Side-chain requirements for a nanobody against archaeal Pcc1

A phenylalanine near the end of a β-strand is the only aromatic residue in the site studied here on the archaeal transcription factor Pcc1. All structures and binding effects below come from prediction, not from experiment.

Target sequence: MAQVTISIEFSTEPDKASSLLNSLKPETDSIKSKRSKASIEKRGGEVSVKLEADDITAARAAANTVIRLLNVSMATMEVLENV

Starting nanobody: QVQLVESGGGLVQAGDSLRLSCAASGRALNAKAMAWFRQAPGKEREFVAAIALRSGRTYYADSVRGRFTISKDNAKNTVNLRMNSLKSEDTAIYYCAAGNFLVRIGNHYGLADAYWGQGTQVTVSS

Co-folded model of the target and the binder:
Amino acid sequence: MAQVTISIEFSTEPDKASSLLNSLKPETDSIKSKRSKASIEKRGGEVSVKLEADDITAARAAANTVIRLLNVSMATMEVLENV
Amino acid sequence: QVQLVESGGGLVQAGDSLRLSCAASGRALNAKAMAWFRQAPGKEREFVAAIALRSGRTYYADSVRGRFTISKDNAKNTVNLRMNSLKSEDTAIYYCAAGNFLVRIGNHYGLADAYWGQGTQVTVSS
Repeated sequence: MAQVTISIEFSTEPDKASSLLNSLKPETDSIKSKRSKASIEKRGGEVSVKLEADDITAARAAANTVIRLLNVSMATMEVLENV
Repeated sequence: QVQLVESGGGLVQAGDSLRLSCAASGRALNAKAMAWFRQAPGKEREFVAAIALRSGRTYYADSVRGRFTISKDNAKNTVNLRMNSLKSEDTAIYYCAAGNFLVRIGNHYGLADAYWGQGTQVTVSS
């Protein structure tokens, strides 16, 4: 039973949103544990990650992981566009 | 390095309007969202409003919804906060922030890995 829900939202170009969702969906699906789970969705360029966790500590840990993955993925796409 | 500069604060009377501006430069120009937070004396910093820079989607704290309007000016790389119907409870230092990810927990919003401005004082006398 989830007791804490966190949403992480951002907006980017639709093709970048699709690339992010495809690259991150396996990672967000792997966050599933006894204490937390995550899902990622997009609508055009709007990306939303929803985290559900048993408590605030588990929720914050999952959110930090997702934010780190998002930052790395966005930085990686930016570098590849300039090659 | 200072990459966000707030302006427009001041002393006003209850019921007045005020417009804050935040100019972005440097790495803050790469942000996907910009936001305003405020901190009253003796209180924790709280979320006021945010805007997703590409889509223009806006977010507001319940305490300011309908009175405050966040908007962007792409030509000047600025984000504005128009504050109408000001109350003494709105007295605070207002901080501009820029980052990529808006995080919501219940009624609380945060902006992950944000750059922060120095703040501008808004004082509303009754």

Numbering is sequential along each chain, with no antibody scheme applied. Initially, the nanobody's CDR3 loop pairs with the target strand carrying that phenylalanine, Phe10, while CDR2 meets the strand's end and CDR1 touches a nearby helix. Each candidate carries substitutions in the nanobody and is compared with the working design, the best so far, which changes only when stated.

With p.Arg104Lys in CDR3, computed binding goes down. Arginine hydrogen-bonds backbone to backbone with target Ser7, whereas the lysine variant cannot be placed reliably. Lysine preserves both charge and backbone, so the contacts leave the decline unexplained.

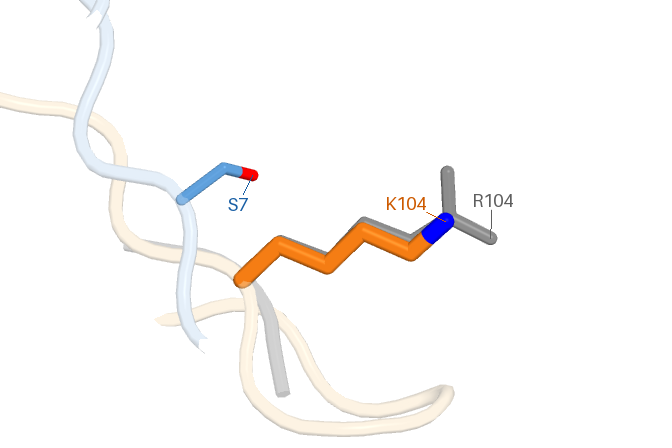
p.Arg104Lys beside target Ser7, with the old side chain gray, the new one orange and target residues blue, as in all close-ups. The close-ups each come from a single predicted structure, whose polar contacts are dashed; a bond that most other predictions lack is treated as absent in the text.

The CDR1 substitution p.Lys32Arg leaves the ranking about level. Either long, basic side chain rests against target Met74, while nanobody Arg54 loses its packing on target Thr12 and Glu13.

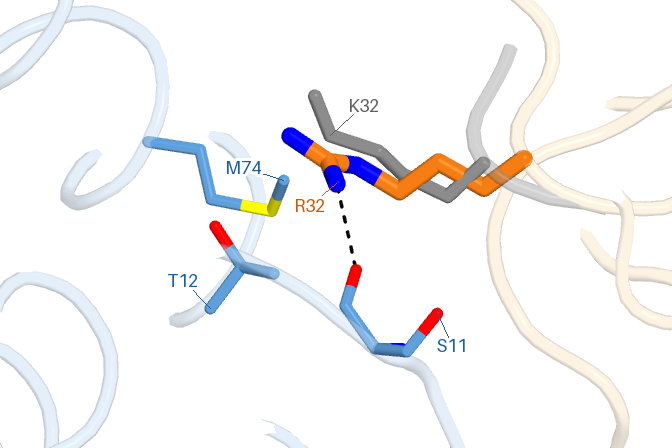
p.Lys32Arg with target Ser11, Thr12 and Met74.

For p.Ser55Ala in CDR2, computed binding is essentially unchanged. A hydrogen bond to target Glu46 gives way to simple packing on that residue, suggesting that the serine hydroxyl contributes little.

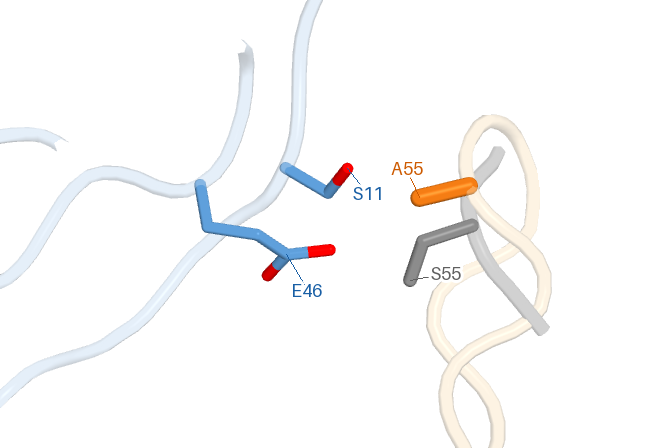
p.Ser55Ala with target Ser11 and Glu46.

The CDR3 candidate p.Asn100Glu/p.Arg104Leu/p.Gly106Tyr ranks far worse. Beforehand, Asn100 only grazes target Glu9, Phe10, Asn71 and Met74, Arg104 pairs with target Ser7, and Gly106 brushes target Thr5. Afterward, no dependable binding mode emerges. Altered charge or added bulk could be responsible, but the substitutions cannot be separated.

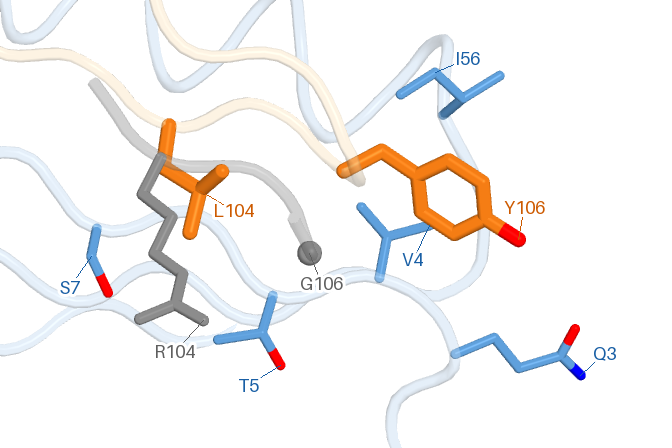
p.Arg104Leu and p.Gly106Tyr with target Gln3, Val4, Thr5, Ser7 and Ile56.

Introducing p.Phe101Ser in CDR3 sends computed binding sharply down. The ring sits between strand and helix, against target Ile8, Phe10, Ile67, Leu70, Asn71 and Met74. Small, polar serine presumably leaves this largely hydrophobic patch unfilled, and the variant's placement becomes uncertain.

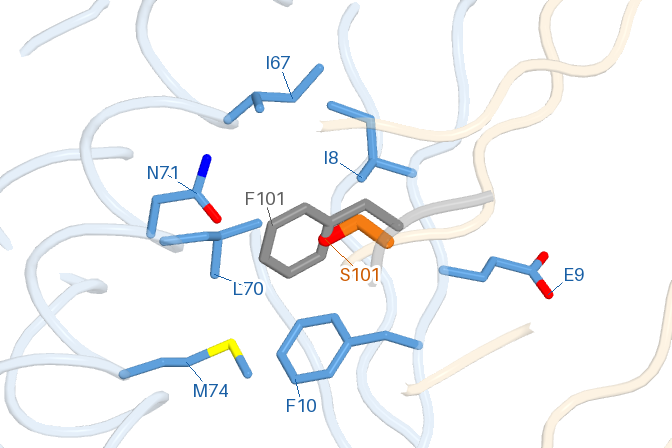
p.Phe101Ser, laid onto the earlier design's pose, with target Ile8, Glu9, Phe10, Ile67, Leu70, Asn71 and Met74.

The CDR2 candidate p.Arg54Asn ranks about the same. Arginine lies against target Thr12 and Glu13; asparagine lies against Ser11 and Thr12 and hydrogen-bonds to the Thr12 backbone. Positive charge appears dispensable here.

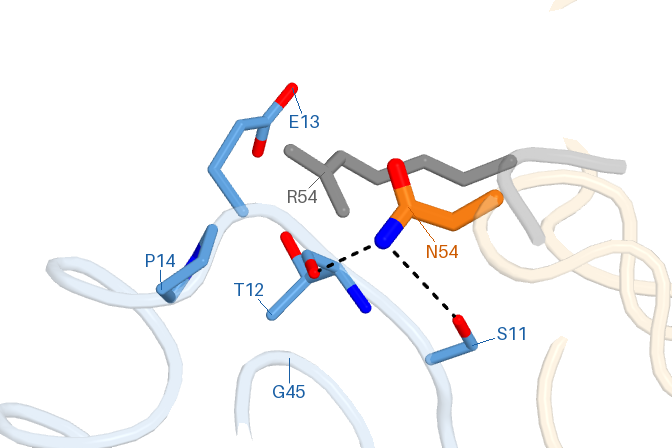
p.Arg54Asn with target Ser11, Thr12, Glu13, Pro14 and Gly45.

With p.Ala52Leu in CDR2, the nanobody is expected to be a stronger binder, and this becomes the working design. Alanine scarcely reaches target Ser11, whereas leucine packs against both Phe10 and Ser11, probably filling a gap with nonpolar surface. Nanobody Arg54 and Ser55 also engage target Ser11, and Ser55 adds packing on target Glu46, although Phe101 loses touch with target Met74.

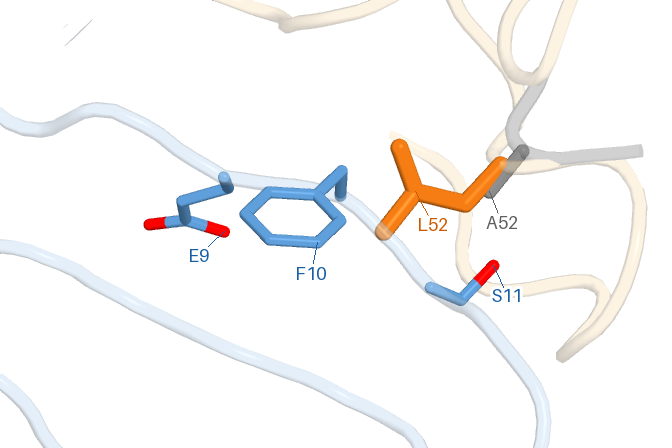
p.Ala52Leu with target Glu9, Phe10 and Ser11.

The CDR3 candidate p.Arg104Pro ranks far worse. Where arginine pairs with the backbone of target Ser7, the proline variant has no reliable placement. Proline lacks an amide hydrogen and restricts the backbone, which likely disrupts strand pairing.

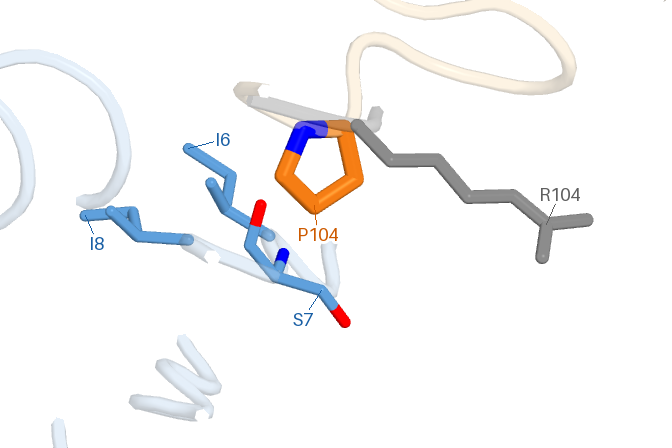
p.Arg104Pro, laid onto the earlier design's pose, with target Ile6, Ser7 and Ile8.

Computed binding goes up with p.Gly106Asn in CDR3, which joins the working design. Glycine makes only glancing contact with target Thr5. Asparagine pairs backbone to backbone with Thr5, adds further hydrogen bonds to its backbone and side chain, and packs on target Val4, apparently extending the strand pairing. Nanobody Phe101 also regains target Met74.

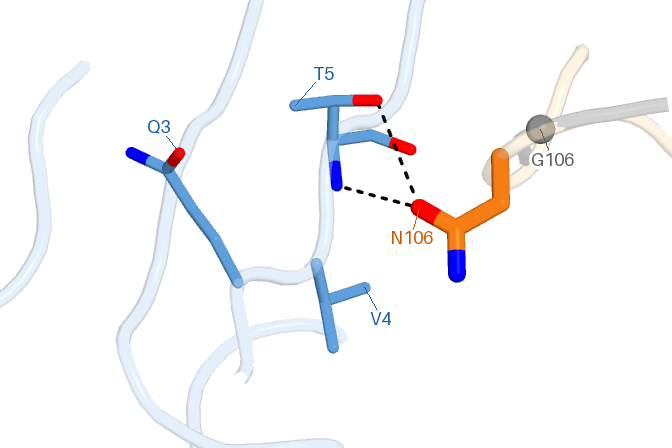
p.Gly106Asn with target Gln3, Val4 and Thr5.

The p.Arg104Phe candidate is expected to be a much weaker binder. Its backbone hydrogen bond to target Ser7 survives, so the contacts do not explain the loss. A flexible, charged side chain may suit this position better than a nonpolar ring.

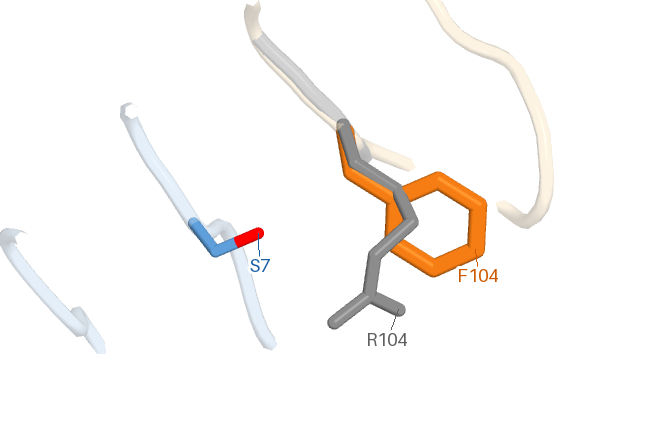
p.Arg104Phe with target Ser7.

On the current background, p.Lys32Arg ranks better and enters the working design. Lysine touches only target Met74, whereas arginine now also reaches target Phe10, as nanobody Phe101 gives up its Met74 contact. The flat guanidinium group may suit the aromatic ring. Because the same substitution was neutral earlier, its benefit seems to depend on the intervening changes.

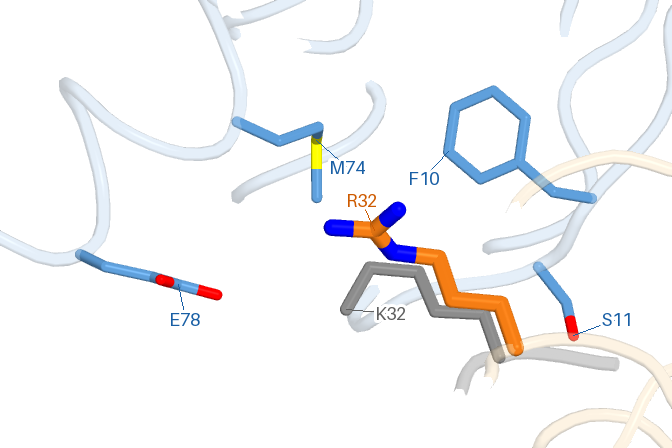
p.Lys32Arg with target Phe10, Ser11, Met74 and Glu78.

With p.Tyr59Pro in CDR2, computed binding goes down. Tyrosine both packs on and hydrogen-bonds to target Glu9, while proline makes no lasting contact and may distort the nanobody backbone. Nanobody Arg57 forms a salt bridge to Glu9, but Arg54 and Ala112 lose their packing on target Glu13 and Ile67, respectively.

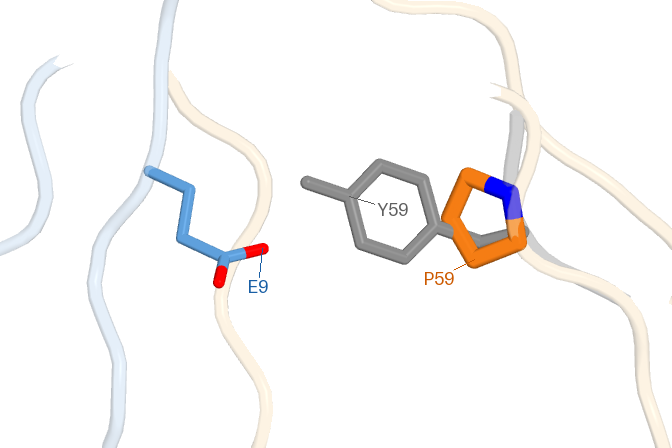
p.Tyr59Pro with target Glu9.

Applied to the present working design, p.Arg104Lys makes little difference to the ranking. Backbone pairing with target Ser7 persists, although nanobody Asn106 loses a hydrogen bond to target Thr5. The longer pairing may now accommodate a substitution that the starting design tolerated poorly.

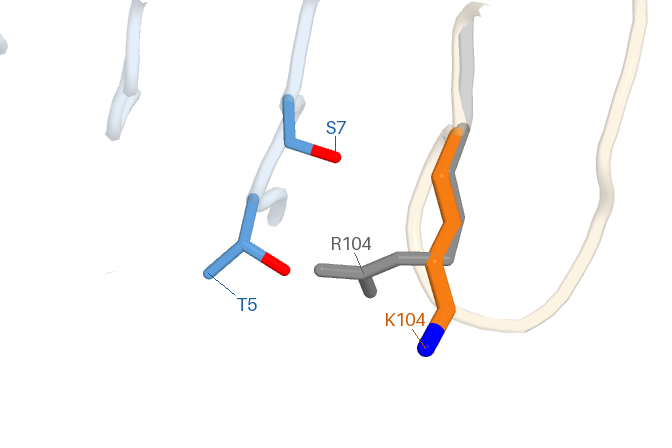
p.Arg104Lys with target Thr5 and Ser7.

Computed binding holds roughly steady with p.Ile105Val in CDR3. Both residues are β-branched, well suited to strands, and pack on target Ile6. Nanobody Asn106 loses contact with target Val4 at no evident cost.

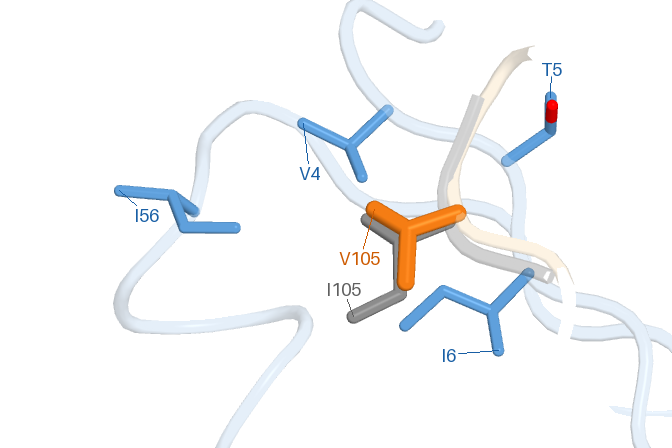
p.Ile105Val with target Val4, Thr5, Ile6 and Ile56.

The candidate p.Leu52Met/p.Tyr59Ser/p.Asn106Ile, spanning CDR2 and CDR3, ranks far worse. Methionine packs on target Glu9 and Phe10 instead of Phe10 and Ser11, serine loses tyrosine's hold on Glu9, and isoleucine only skims target Thr5, without asparagine's hydrogen bonds. Nanobody Arg57 gains a salt bridge to target Glu9, while Asn100 loses a hydrogen bond to target Asn71. The lost polar contacts are a plausible cause, but no single substitution can be blamed.

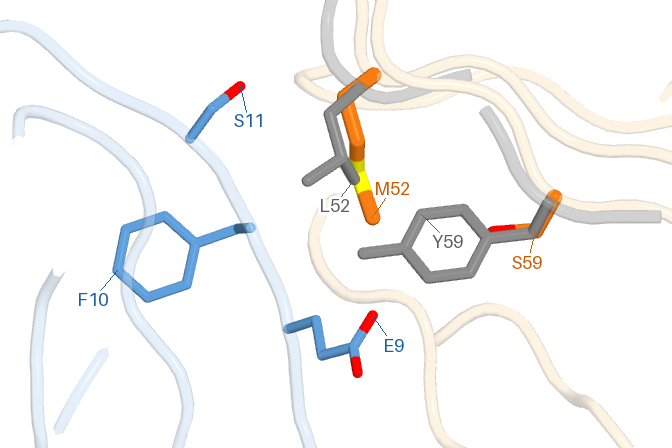
p.Leu52Met and p.Tyr59Ser with target Glu9, Phe10 and Ser11.

The candidate p.Ala33Val/p.Arg54Tyr/p.Ile105Val is expected to be a stronger binder and becomes the working design. In CDR1, Val33 lightly touches target Glu9 and Phe10, where alanine had no persistent contact. Tyr54 gives up arginine's salt bridge to target Glu13, keeps the backbone hydrogen bond to Ser11, and extends the packing on Ser11, Thr12 and Glu13 to Pro14, a natural partner for an aromatic ring. Val105 stays on target Ile6, while nanobody Asn106 and Ala112 lose target Val4 and Ile67, respectively. Since p.Ile105Val alone was neutral, the gain probably involves the other substitutions, whose shares are unresolved.

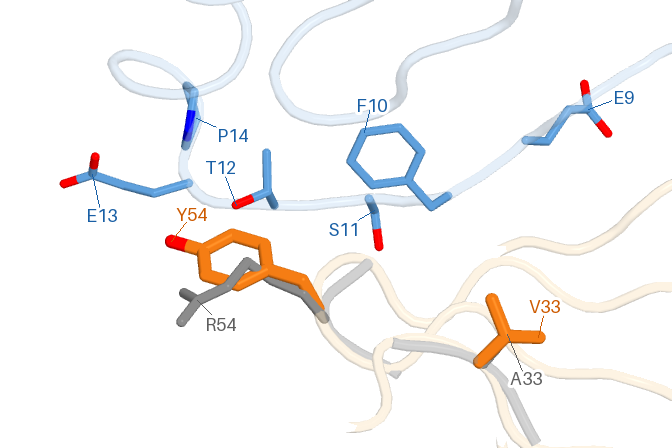
p.Arg54Tyr and p.Ala33Val with target Glu9, Phe10, Ser11, Thr12, Glu13 and Pro14.

With p.Phe101Lys, computed binding goes down steeply. Lysine retains target Ile8 and Phe10 and hydrogen-bonds to Asn71, but loses the ring's packing on the helix at Ile67, Leu70 and Asn71. The nanobody shifts, and its Asn100 and Asp113 lose their hydrogen bonds to target Asn71. Like serine, lysine seems a poor match for this nonpolar surface.

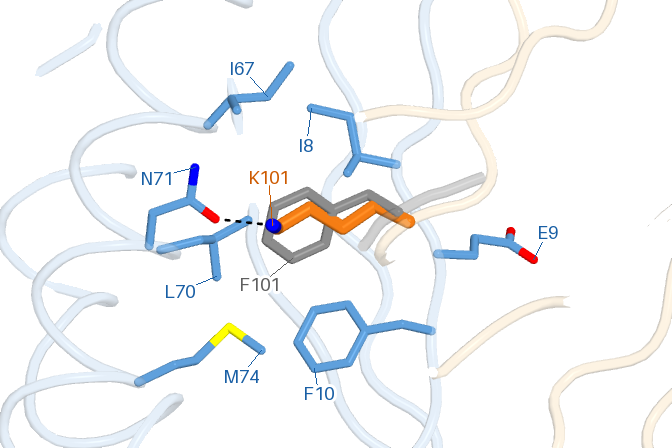
p.Phe101Lys with target Ile8, Glu9, Phe10, Ile67, Leu70, Asn71 and Met74.

The CDR2 candidate p.Ser55Asp ranks about level. Aspartate keeps the backbone hydrogen bond to target Ser11 and adds hydrogen bonding and packing there. However, it replaces serine's hydrogen bond to target Glu46 with a close approach of like charges, and these effects may cancel.

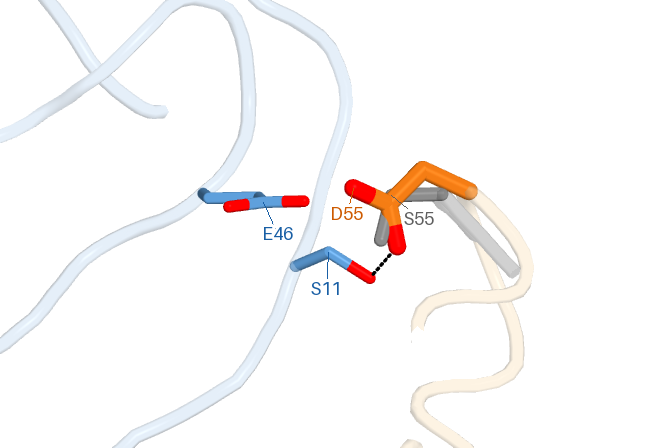
p.Ser55Asp with target Ser11 and Glu46.

The best design overall carries p.Lys32Arg/p.Ala33Val/p.Ala52Leu/p.Arg54Tyr/p.Ile105Val/p.Gly106Asn. It ranks far better than the starting nanobody, and its interface is predicted with confidence.

Final sequence: QVQLVESGGGLVQAGDSLRLSCAASGRALNARVMAWFRQAPGKEREFVAAILLYSGRTYYADSVRGRFTISKDNAKNTVNLRMNSLKSEDTAIYYCAAGNFLVRVNNHYGLADAYWGQGTQVTVSS

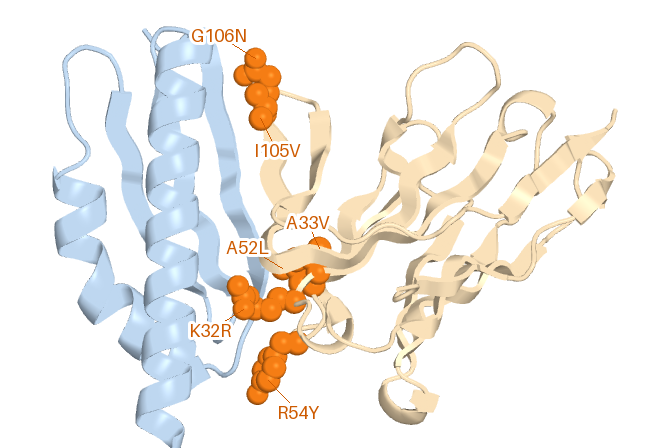
The whole final complex, with the target pale blue, the nanobody pale orange and side chains that differ from the start as orange spheres.

The predictions favor a binder that fills the patch between strand and helix with a large hydrophobic group, here Phe101, and pairs its backbone with target Glu9, Ser7 and Thr5 through positions 102, 104 and 106. Along this pairing, they favor arginine at 104 (lysine is tolerated in the improved background), valine or isoleucine at 105, and hydrogen-bonding asparagine at 106. Nanobody Val103 covers target Ile8, while Asn100 and Asp113 bond to target Asn71, though none of these is tested alone.

Around target Phe10, the predictions favor nanobody Leu52 and, in the improved background, Arg32, with Tyr59 holding target Glu9. Tyr54 and Val33 are supported only as part of a combination, and position 55 accepts serine, alanine or aspartate. The choices to avoid on this evidence are small polar or charged residues at 101, proline at 59 or 104, and phenylalanine at 104.